Target: DUF7768 domain-containing protein

Target sequence: MSINKFNSEGYYDPTAYEAMTAVEKEEKALRAFRPIVYICSPYAGAVSENIENARKYSRFAVDKGYIPVAPHLLFPQFLNDNNPKERQLGLFFGNALMSKCSEVWVFGDRISAGMEAEIRRAKWKNYRLRYFTNTCEEV

Starting minibinder: DTQAERQMRGLSDRQFLRFLAQMQPAADRIMAEGRQRLAAGEGTEEEVADRVLEEFIRAMVRILMRLLGLPPSDDLEAFFS

Predicted complex (target, then binder):
């Protein structure tokens, strides 16, 4: 198994690279007890800022002992955002990811239409919802 | 539940993490190929976007079926129903 210095999540620290074997062993032992959480946060509008915020929220989840799944960091940016097929397929993919998560964490003071759909889904499926400010303080 | 949700739930946590690890480079490749097609004038923006979406979904299904040990599927509508 190789350690990827260029992780797509952008949080890899090259100076920590040599210690990762010991960390990987400890993380494997801990993963049996770490829940996976779905990061629900804004995307449309200030897309670059919203992606950076999704990274921040994901790091916060890691610091709390969770494994974050942030669709904005995984889902590819499609070339035509006005395409209805893109929106519908993105919702299906997000719903599939959410089904593997123990909790749904909602970040931000304003709830976009896309976030409302995710929250309605979480309520309908009786997934645990937790709400946080954009500075990661639970409300 | 859609078939996609049922198949995703069928993954163990370790398999799900492997799914995410395989999806990221697939998504990156698909986007890079789509950008190359658009830059080369090979299709309209809408045609390229539709192909990127289709390729992404096919990659997801392929990776899921492989991790679950199930046969490949080309019926995307059934998968999301």
């Amino acid at each position: 198994m190789s350690i990827n210095k260029f992780n797509s999540e952008g949080y890899y620290d090259p100076t920590a690279y040599e210690a990762m074997t010991a960390v990987e062993k400890e993380e494997k032992a801990l993963r049996a007890f770490r829940p996976i959480v779905y990061i629900c946060s804004p995307y449309a509008g200030a897309v670059s800022e919203n992606i950076e915020n999704a990274r921040k929220y994901s790091r916060f989840a890691v610091d709390k002992g969770y494994i974050p799944v942030a669709p904005h960091l995984l889902f590819p940016q499609f070339l035509n955002d006005n395409n209805p097929k893109e929106r519908q397929l993105g919702l299906f993919f997000g719903n599939a990811l959410m089904s593997k998560c123990s909790e749904v964490w909602v970040f931000g003071d304003r709830i976009s239409a896309g976030m409302e759909a995710e929250i309605r889904r979480a309520k309908w499926k009786n997934y645990r919802l937790r709400y946080f400010t954009n500075t990661c303080e639970e409300v | 539940d859609t078939q996609a949700e049922r198949q995703m739930r069928g993954l163990s946590d370790r398999q799900f993490l492997r799914f995410l690890a395989q999806m990221q480079p697939a998504a990156d490749r698909i986007m890079a190929e789509g950008r190359q097609r658009l830059a080369a004038g090979e299709g309209t923006e809408e045609e390229v976007a539709d192909r990127v979406l289709e390729e992404f979904i096919r990659a997801m299904v392929r990776i899921l079926m492989r991790l679950l040990g199930l046969p490949p599927s080309d019926d995307l509508e059934a998968f999301f129903s």

All structures and binding effects here are computed, and only experiments could confirm them.

## Variant 1

What does p.Ala27Val, in the binder's second helix, do to the starting design?

Prediction: It is expected to reduce affinity sharply. Binder Ala27 only grazes target Leu74 and Pro76, and with valine no reliable complex emerges. A side chain that branches near the backbone may fit poorly here.

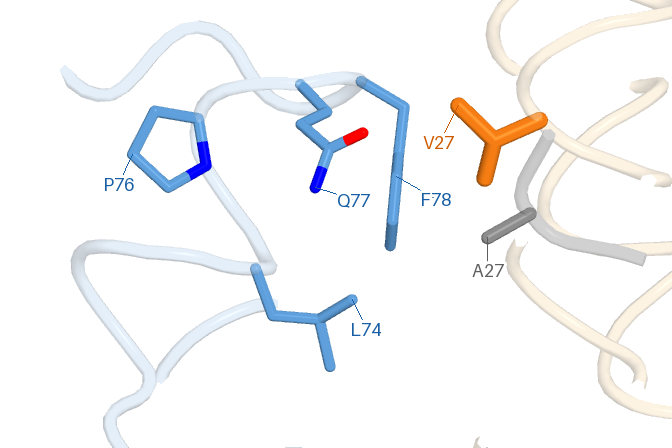
p.Ala27Val near target Leu74, Pro76, Gln77 and Phe78, with the old side chain gray, the new one orange and target residues blue. Each close-up shows one of several predicted models, with close polar atoms joined by dashes; the description keeps to bonds found in a majority of the models.

## Variant 2

How does p.Ala27Lys fare at the same position?

Prediction: Predicted affinity is much higher. Lysine lies against target Leu74 and Phe75 and hydrogen-bonds to the backbone of Leu73 and Phe75. Its flexible stem probably covers nonpolar surface while its amine reaches backbone oxygens, which neither alanine nor valine can do. This becomes the best design so far.

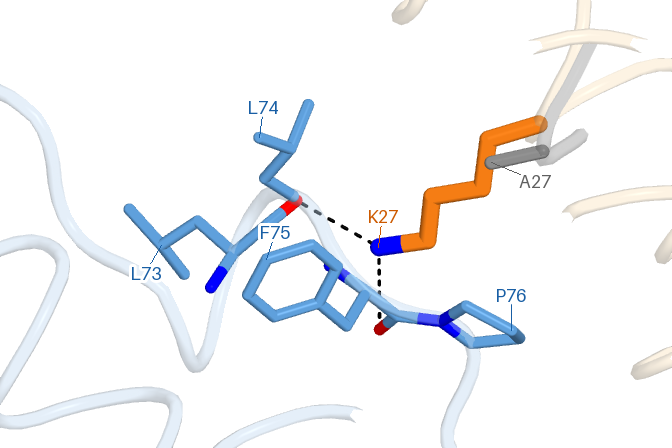
p.Ala27Lys beside target Leu73, Leu74, Phe75 and Pro76.

## Variant 3

What follows from p.Glu45Ser, p.Asp50His and p.Val52Gly in helix 3?

Prediction: The trio is predicted to weaken binding and is dropped. Ser45 loses a faint contact with target Leu79, His50 gives up the salt bridge to target Lys85, and Gly52 forfeits most of valine's packing against target Pro76 and Phe78. Glycine may also loosen the helix, but no single cause is isolated.

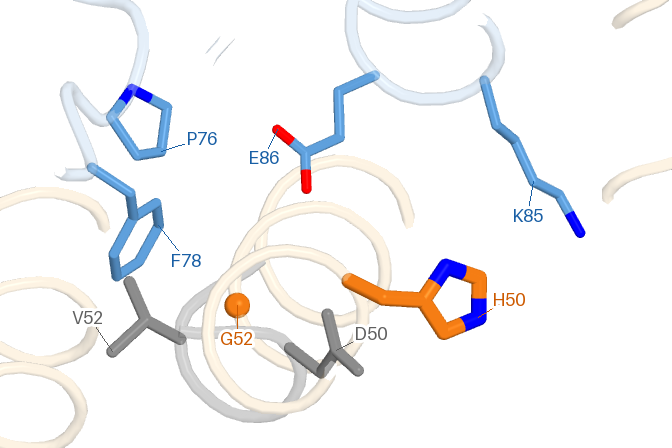
p.Val52Gly and p.Asp50His with target Pro76, Phe78, Lys85 and Glu86.

## Variant 4

What is the effect of p.Met60Phe, farther along helix 3?

Prediction: Predicted affinity is about the same, so methionine stays. Both side chains rest against target Phe93, suggesting that either a flexible or an aromatic hydrophobic group can serve there.

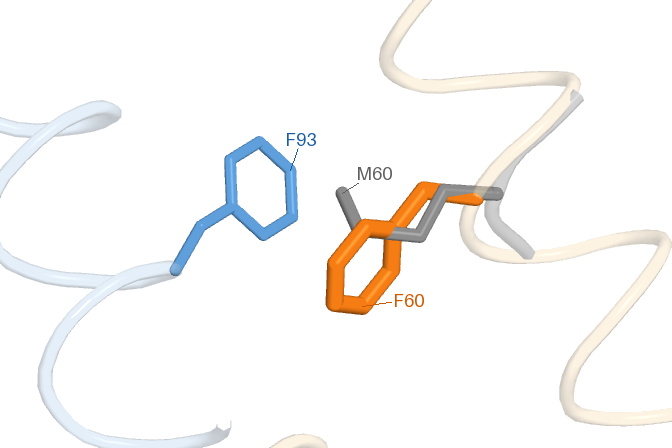
p.Met60Phe beside target Phe93, with the old binder laid onto the new pose.

## Variant 5

How do p.Glu5Ile, p.Met31Ile and p.Met60Tyr, in helices 1, 2 and 3, perform together?

Prediction: The variant is far inferior by the score and has no dependable bound structure. Previously, binder Glu5 paired with target Arg121, binder Met31 covered target Pro76 and Phe78, and binder Met60 met target Phe93. The lost charge, the new branching or a buried hydroxyl could each contribute.

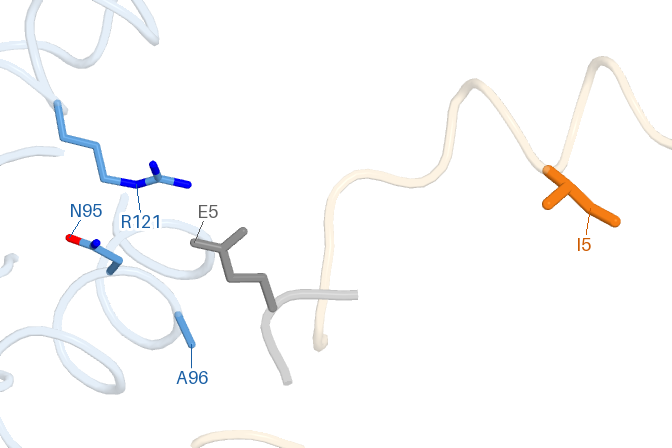
p.Glu5Ile, overlaid on the earlier pose, near target Asn95, Ala96 and Arg121.

## Variant 6

What about p.Phe16Tyr in helix 2, with p.Glu46Met and p.Phe56Trp in helix 3?

Prediction: These mutations are predicted to weaken binding greatly, leaving the binder's placement uncertain. In the best design so far, Phe16 nestles among target Ile36, Val69, Leu97 and Lys100. Binder Phe56 meets target Phe75 and Pro76, while binder Glu46 has no stable partner. A hydroxyl may be unwelcome in the largely nonpolar site around position 16, though it is not tested alone.

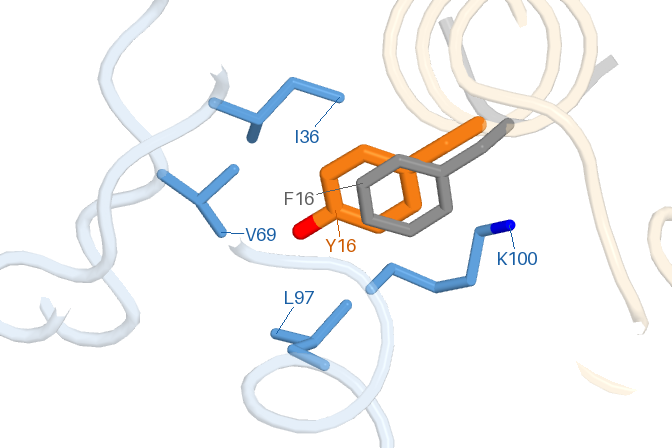
p.Phe16Tyr, overlaid on the earlier pose, among target Ile36, Val69, Leu97 and Lys100.

## Variant 7

What happens when p.Gly10Arg in helix 1 joins p.Ile57Thr and p.Met60Phe in helix 3?

Prediction: The combination is expected to enhance affinity, and all three mutations are carried forward. Position 10 makes no lasting target contact either way. Binder Thr57 keeps isoleucine's contact with target Phe93 but loses Leu89, and binder Phe60 also meets Phe93. Elsewhere, binder Asp1 gains a salt bridge to target Arg121, and binder Lys27 loses its hydrogen bond to target Phe75.

Both shifts also accompany the neutral p.Met60Phe alone, so the contacts do not readily explain the gain. Replacing glycine may steady helix 1.

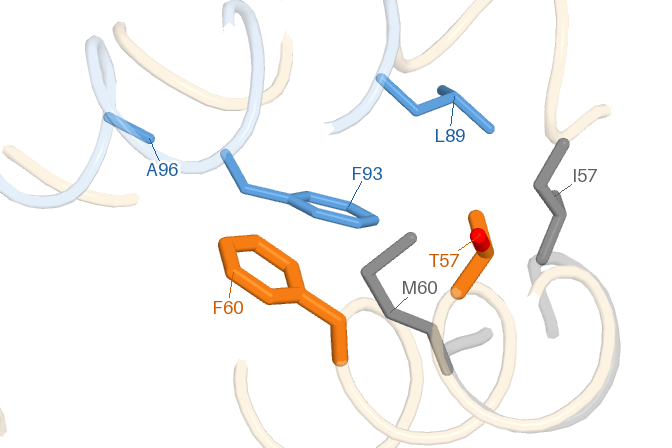
p.Ile57Thr and p.Met60Phe with target Leu89, Phe93 and Ala96.

## Variant 8

What comes of restoring three starting residues through p.Arg10Gly, p.Lys27Ala and p.Thr57Ile?

Prediction: Predicted affinity is lower, so the reversions are discarded. Binder Lys27 spans target Leu74, Phe75 and Pro76, whereas alanine merely brushes Leu74. Position 57 still meets target Phe93, and position 10 still has no partner. Losing lysine is a plausible cause, given variant 2, but the other mutations may contribute.

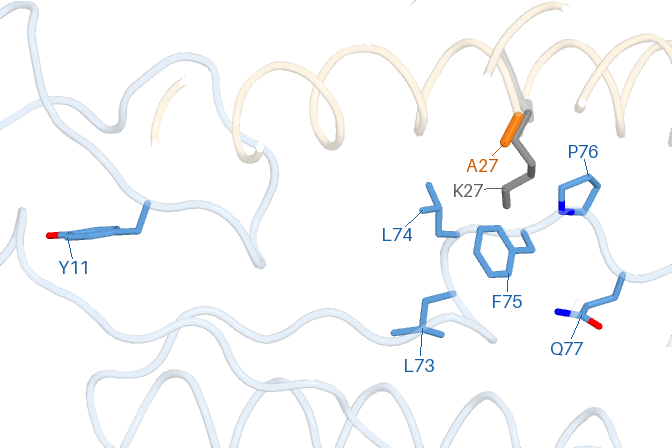
p.Lys27Ala with target Tyr11 and the stretch from Leu73 to Gln77.

## Variant 9

How does the design respond to p.Ala49Arg in helix 3?

Prediction: It is roughly level by the score, and alanine is retained. Arginine turns marginal contacts with target Phe78 and Glu86 into fuller packing and a salt bridge to Glu86. Two packing contacts elsewhere disappear, and the cost of drawing charges out of water may also offset the new pairing.

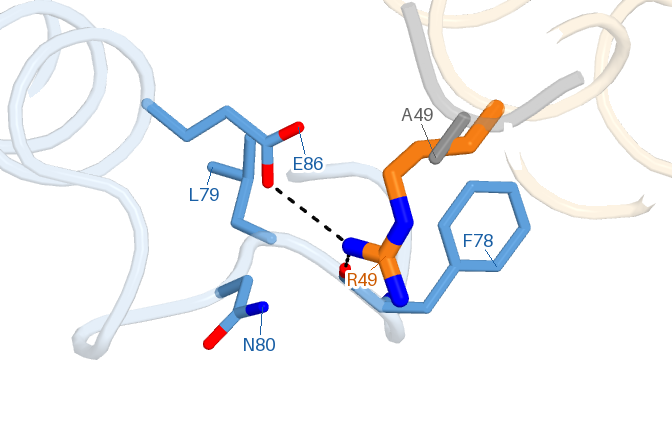
p.Ala49Arg near target Phe78, Leu79, Asn80 and Glu86.

## Variant 10

What do p.Glu5Asp, p.Leu20Val and p.Phe56Tyr do across the first three helices?

Prediction: Expected affinity hardly moves, and none is kept. Binder Asp5 retains the salt bridge to target Arg121, loses the one to Lys125 and hydrogen-bonds to the backbone of Ala96. Position 20 trades target Val69 for Leu74. Binder Tyr56 preserves the ring's packing against target Phe75, Pro76 and Phe93, adding a hydrogen bond to the Leu74 backbone. Gains and losses may cancel.

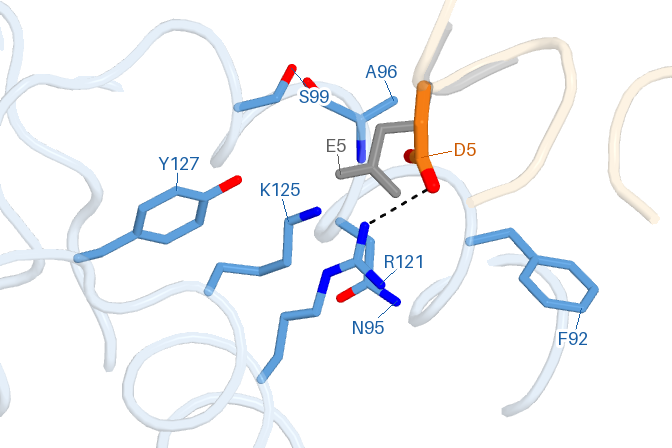
p.Glu5Asp with target residues including Ala96, Ser99, Arg121 and Lys125.

## Variant 11

What is the result of p.Arg9Leu in helix 1?

Prediction: Predicted affinity is far lower, with no trustworthy binding arrangement. Binder Arg9 leans on target Ser99 but also sits near the positive charge of Lys125. Removing that repulsion might seem helpful, so the contacts leave the drop largely unexplained. The site may need a polar side chain.

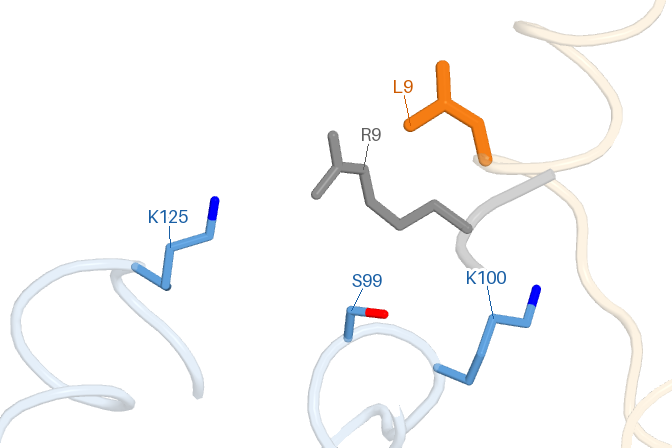
p.Arg9Leu, overlaid on the earlier pose, near target Ser99, Lys100 and Lys125.

## Variant 12

How does the binder fare with p.Arg9Thr, the nearby loop mutation p.Leu11Glu, and p.Phe60Tyr?

Prediction: The set is expected to reduce affinity greatly, and no convincing complex forms. Beforehand, binder Arg9 touches target Ser99, the backbone of binder Leu11 hydrogen-bonds to target Lys100, and binder Phe60 meets target Phe93. Both variants with Tyr60 fare badly, but each carries other mutations, and position 9 is sensitive by itself.

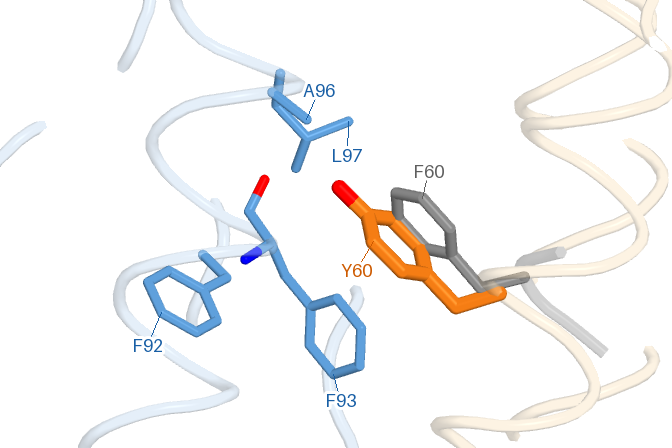
p.Phe60Tyr, overlaid on the earlier pose, with target Phe92, Phe93, Ala96 and Leu97.

## Variant 13

What does p.Arg14Lys do in helix 2?

Prediction: Modelled binding is essentially unchanged, and arginine stays. Neither positively charged residue engages the target consistently. A salt bridge appears between binder Asp50 and target Lys85, without evident benefit.

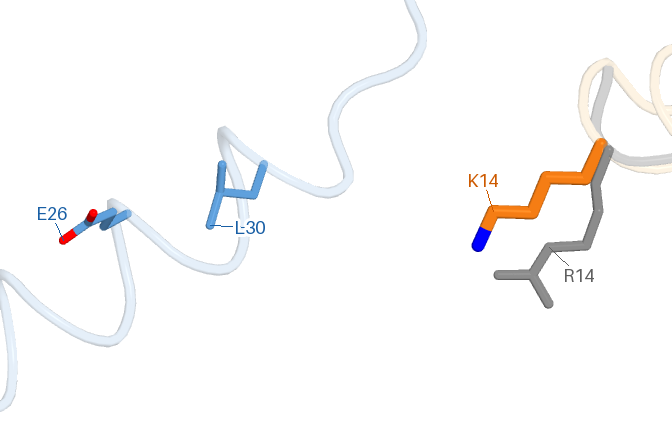
p.Arg14Lys with target Glu26 and Leu30.

## Variant 14

What happens with p.Phe16Val and p.Gln24Tyr in helix 2, plus p.Phe56Trp in helix 3?

Prediction: This variant is inferior by the score and is set aside. Binder Val16 keeps target Ile36 and Lys100 but no longer reaches Val69 or Leu97. Binder Tyr24 packs more fully than glutamine against target Leu73 and Leu74, while binder Trp56 adds target Leu89 and a hydrogen bond to the Leu74 backbone. The whole binder shifts, so that movement or the underfilled site at position 16 may outweigh the added contacts.

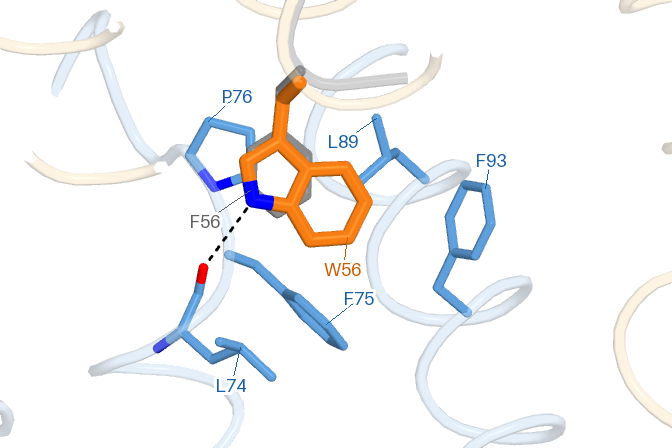
p.Phe56Trp among target Leu74, Phe75, Pro76, Leu89 and Phe93.

## Variant 15

How does p.Met31Asn in helix 2 compare with the best design so far?

Prediction: The two are comparable by the score, so methionine remains. Its packing against target Pro76 and Gln77 gives way to a hydrogen bond from asparagine to the Gln77 backbone. This part of the target loop seems to accept either interaction.

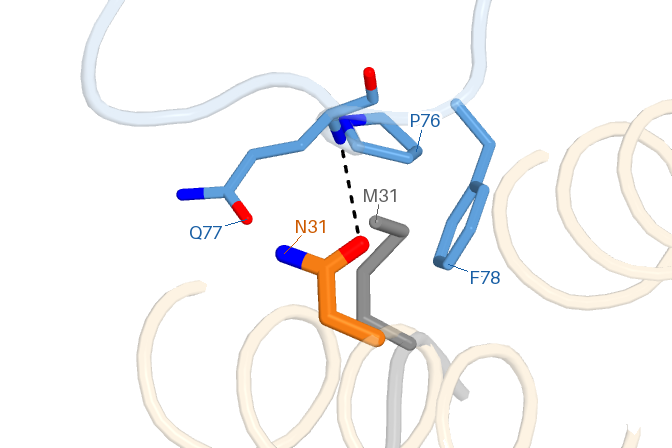
p.Met31Asn beside target Pro76, Gln77 and Phe78.

## Variant 16

What is the combined effect of p.Arg9Gln, p.Asp28Glu and p.Ala49Arg in helices 1, 2 and 3?

Prediction: Predicted affinity holds steady, and the set is not adopted. Binder Gln9 keeps contact with target Ser99 without placing a like charge near Lys125, suggesting that polarity matters more than charge here. Position 28 has no regular partner before or after. Binder Arg49 forms salt bridges with target Asp81 and Glu86, again with no net gain.

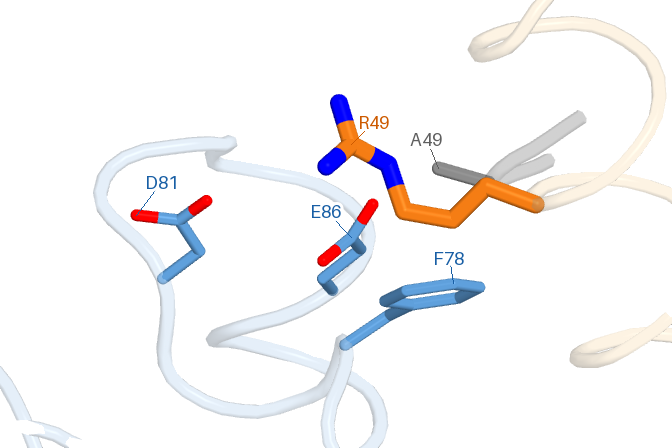
p.Ala49Arg with target Phe78, Asp81 and Glu86.

## Variant 17

What follows from p.Ala21Gly in helix 2?

Prediction: Binding is expected to stay much the same, and alanine is kept. Neither residue has a persistent target contact, and the helix apparently tolerates glycine here.

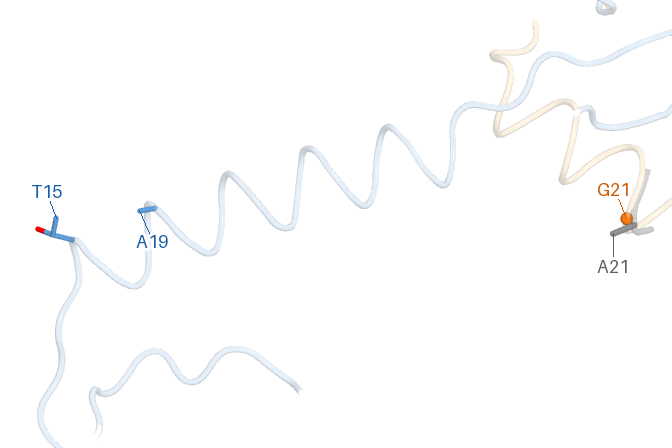
p.Ala21Gly with target Thr15 and Ala19.

## Variant 18

How does p.Arg9Ile in helix 1 perform?

Prediction: It is predicted to weaken binding severely. Arginine rests against target Ser99, whereas the isoleucine variant cannot be placed reliably. Together with the leucine and glutamine results, this suggests a preference for a long polar side chain.

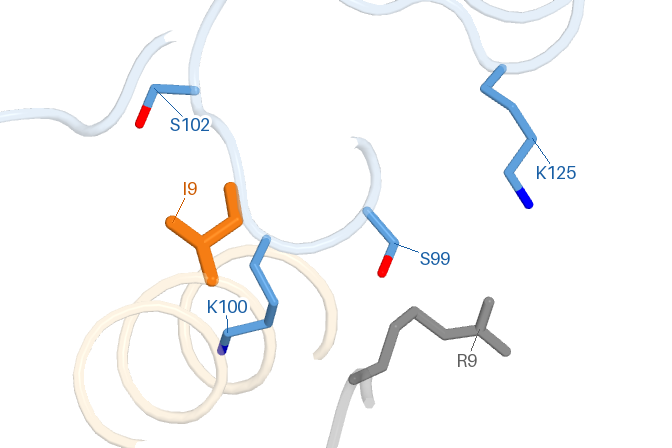
p.Arg9Ile, overlaid on the earlier pose, near target Ser99, Lys100, Ser102 and Lys125.

## Which design is best overall?

Variant 7, carrying p.Gly10Arg, p.Ala27Lys, p.Ile57Thr and p.Met60Phe, is far superior to the starting design by the score, and its interface is predicted with confidence.

Final sequence: DTQAERQMRRLSDRQFLRFLAQMQPAKDRIMAEGRQRLAAGEGTEEEVADRVLEEFTRAFVRILMRLLGLPPSDDLEAFFS

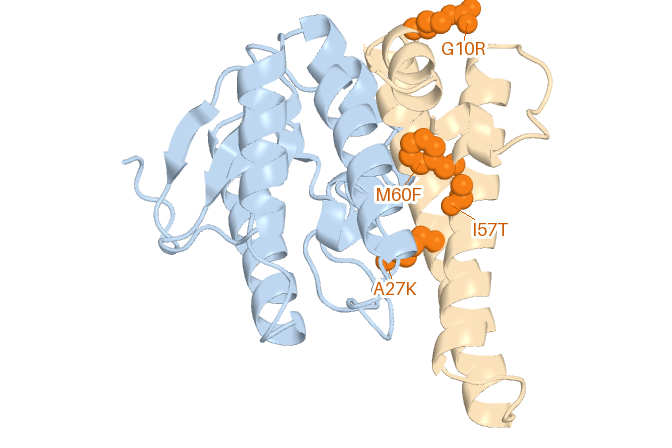
The final complex, with the target pale blue, the binder pale orange and side chains that differ from the start as orange spheres.

## What does this target want from a binder?

The predictions most clearly favor lysine at binder position 27, along the target loop from Leu74 to Pro76. They also favor keeping a hydrophobic core: binder Phe16 against target Ile36, Val69 and Leu97, phenylalanine or tyrosine at 56 against target Phe75 and Pro76, and phenylalanine or methionine at 60 against target Phe93.

Around that core, the favored designs keep an acid at position 5 facing target Arg121, binder Asp13 paired with target Lys100, and arginine or glutamine at 9. Binder Arg10 and Thr57 are supported only as part of a combination.

The predictions argue against valine at 27 and leucine or isoleucine at 9. Replacing Phe16, or introducing Gly52, Trp56 or Tyr60, also looks risky for the binder, though only combined mutations show this. Extra salt bridges from position 49 bring no predicted advantage.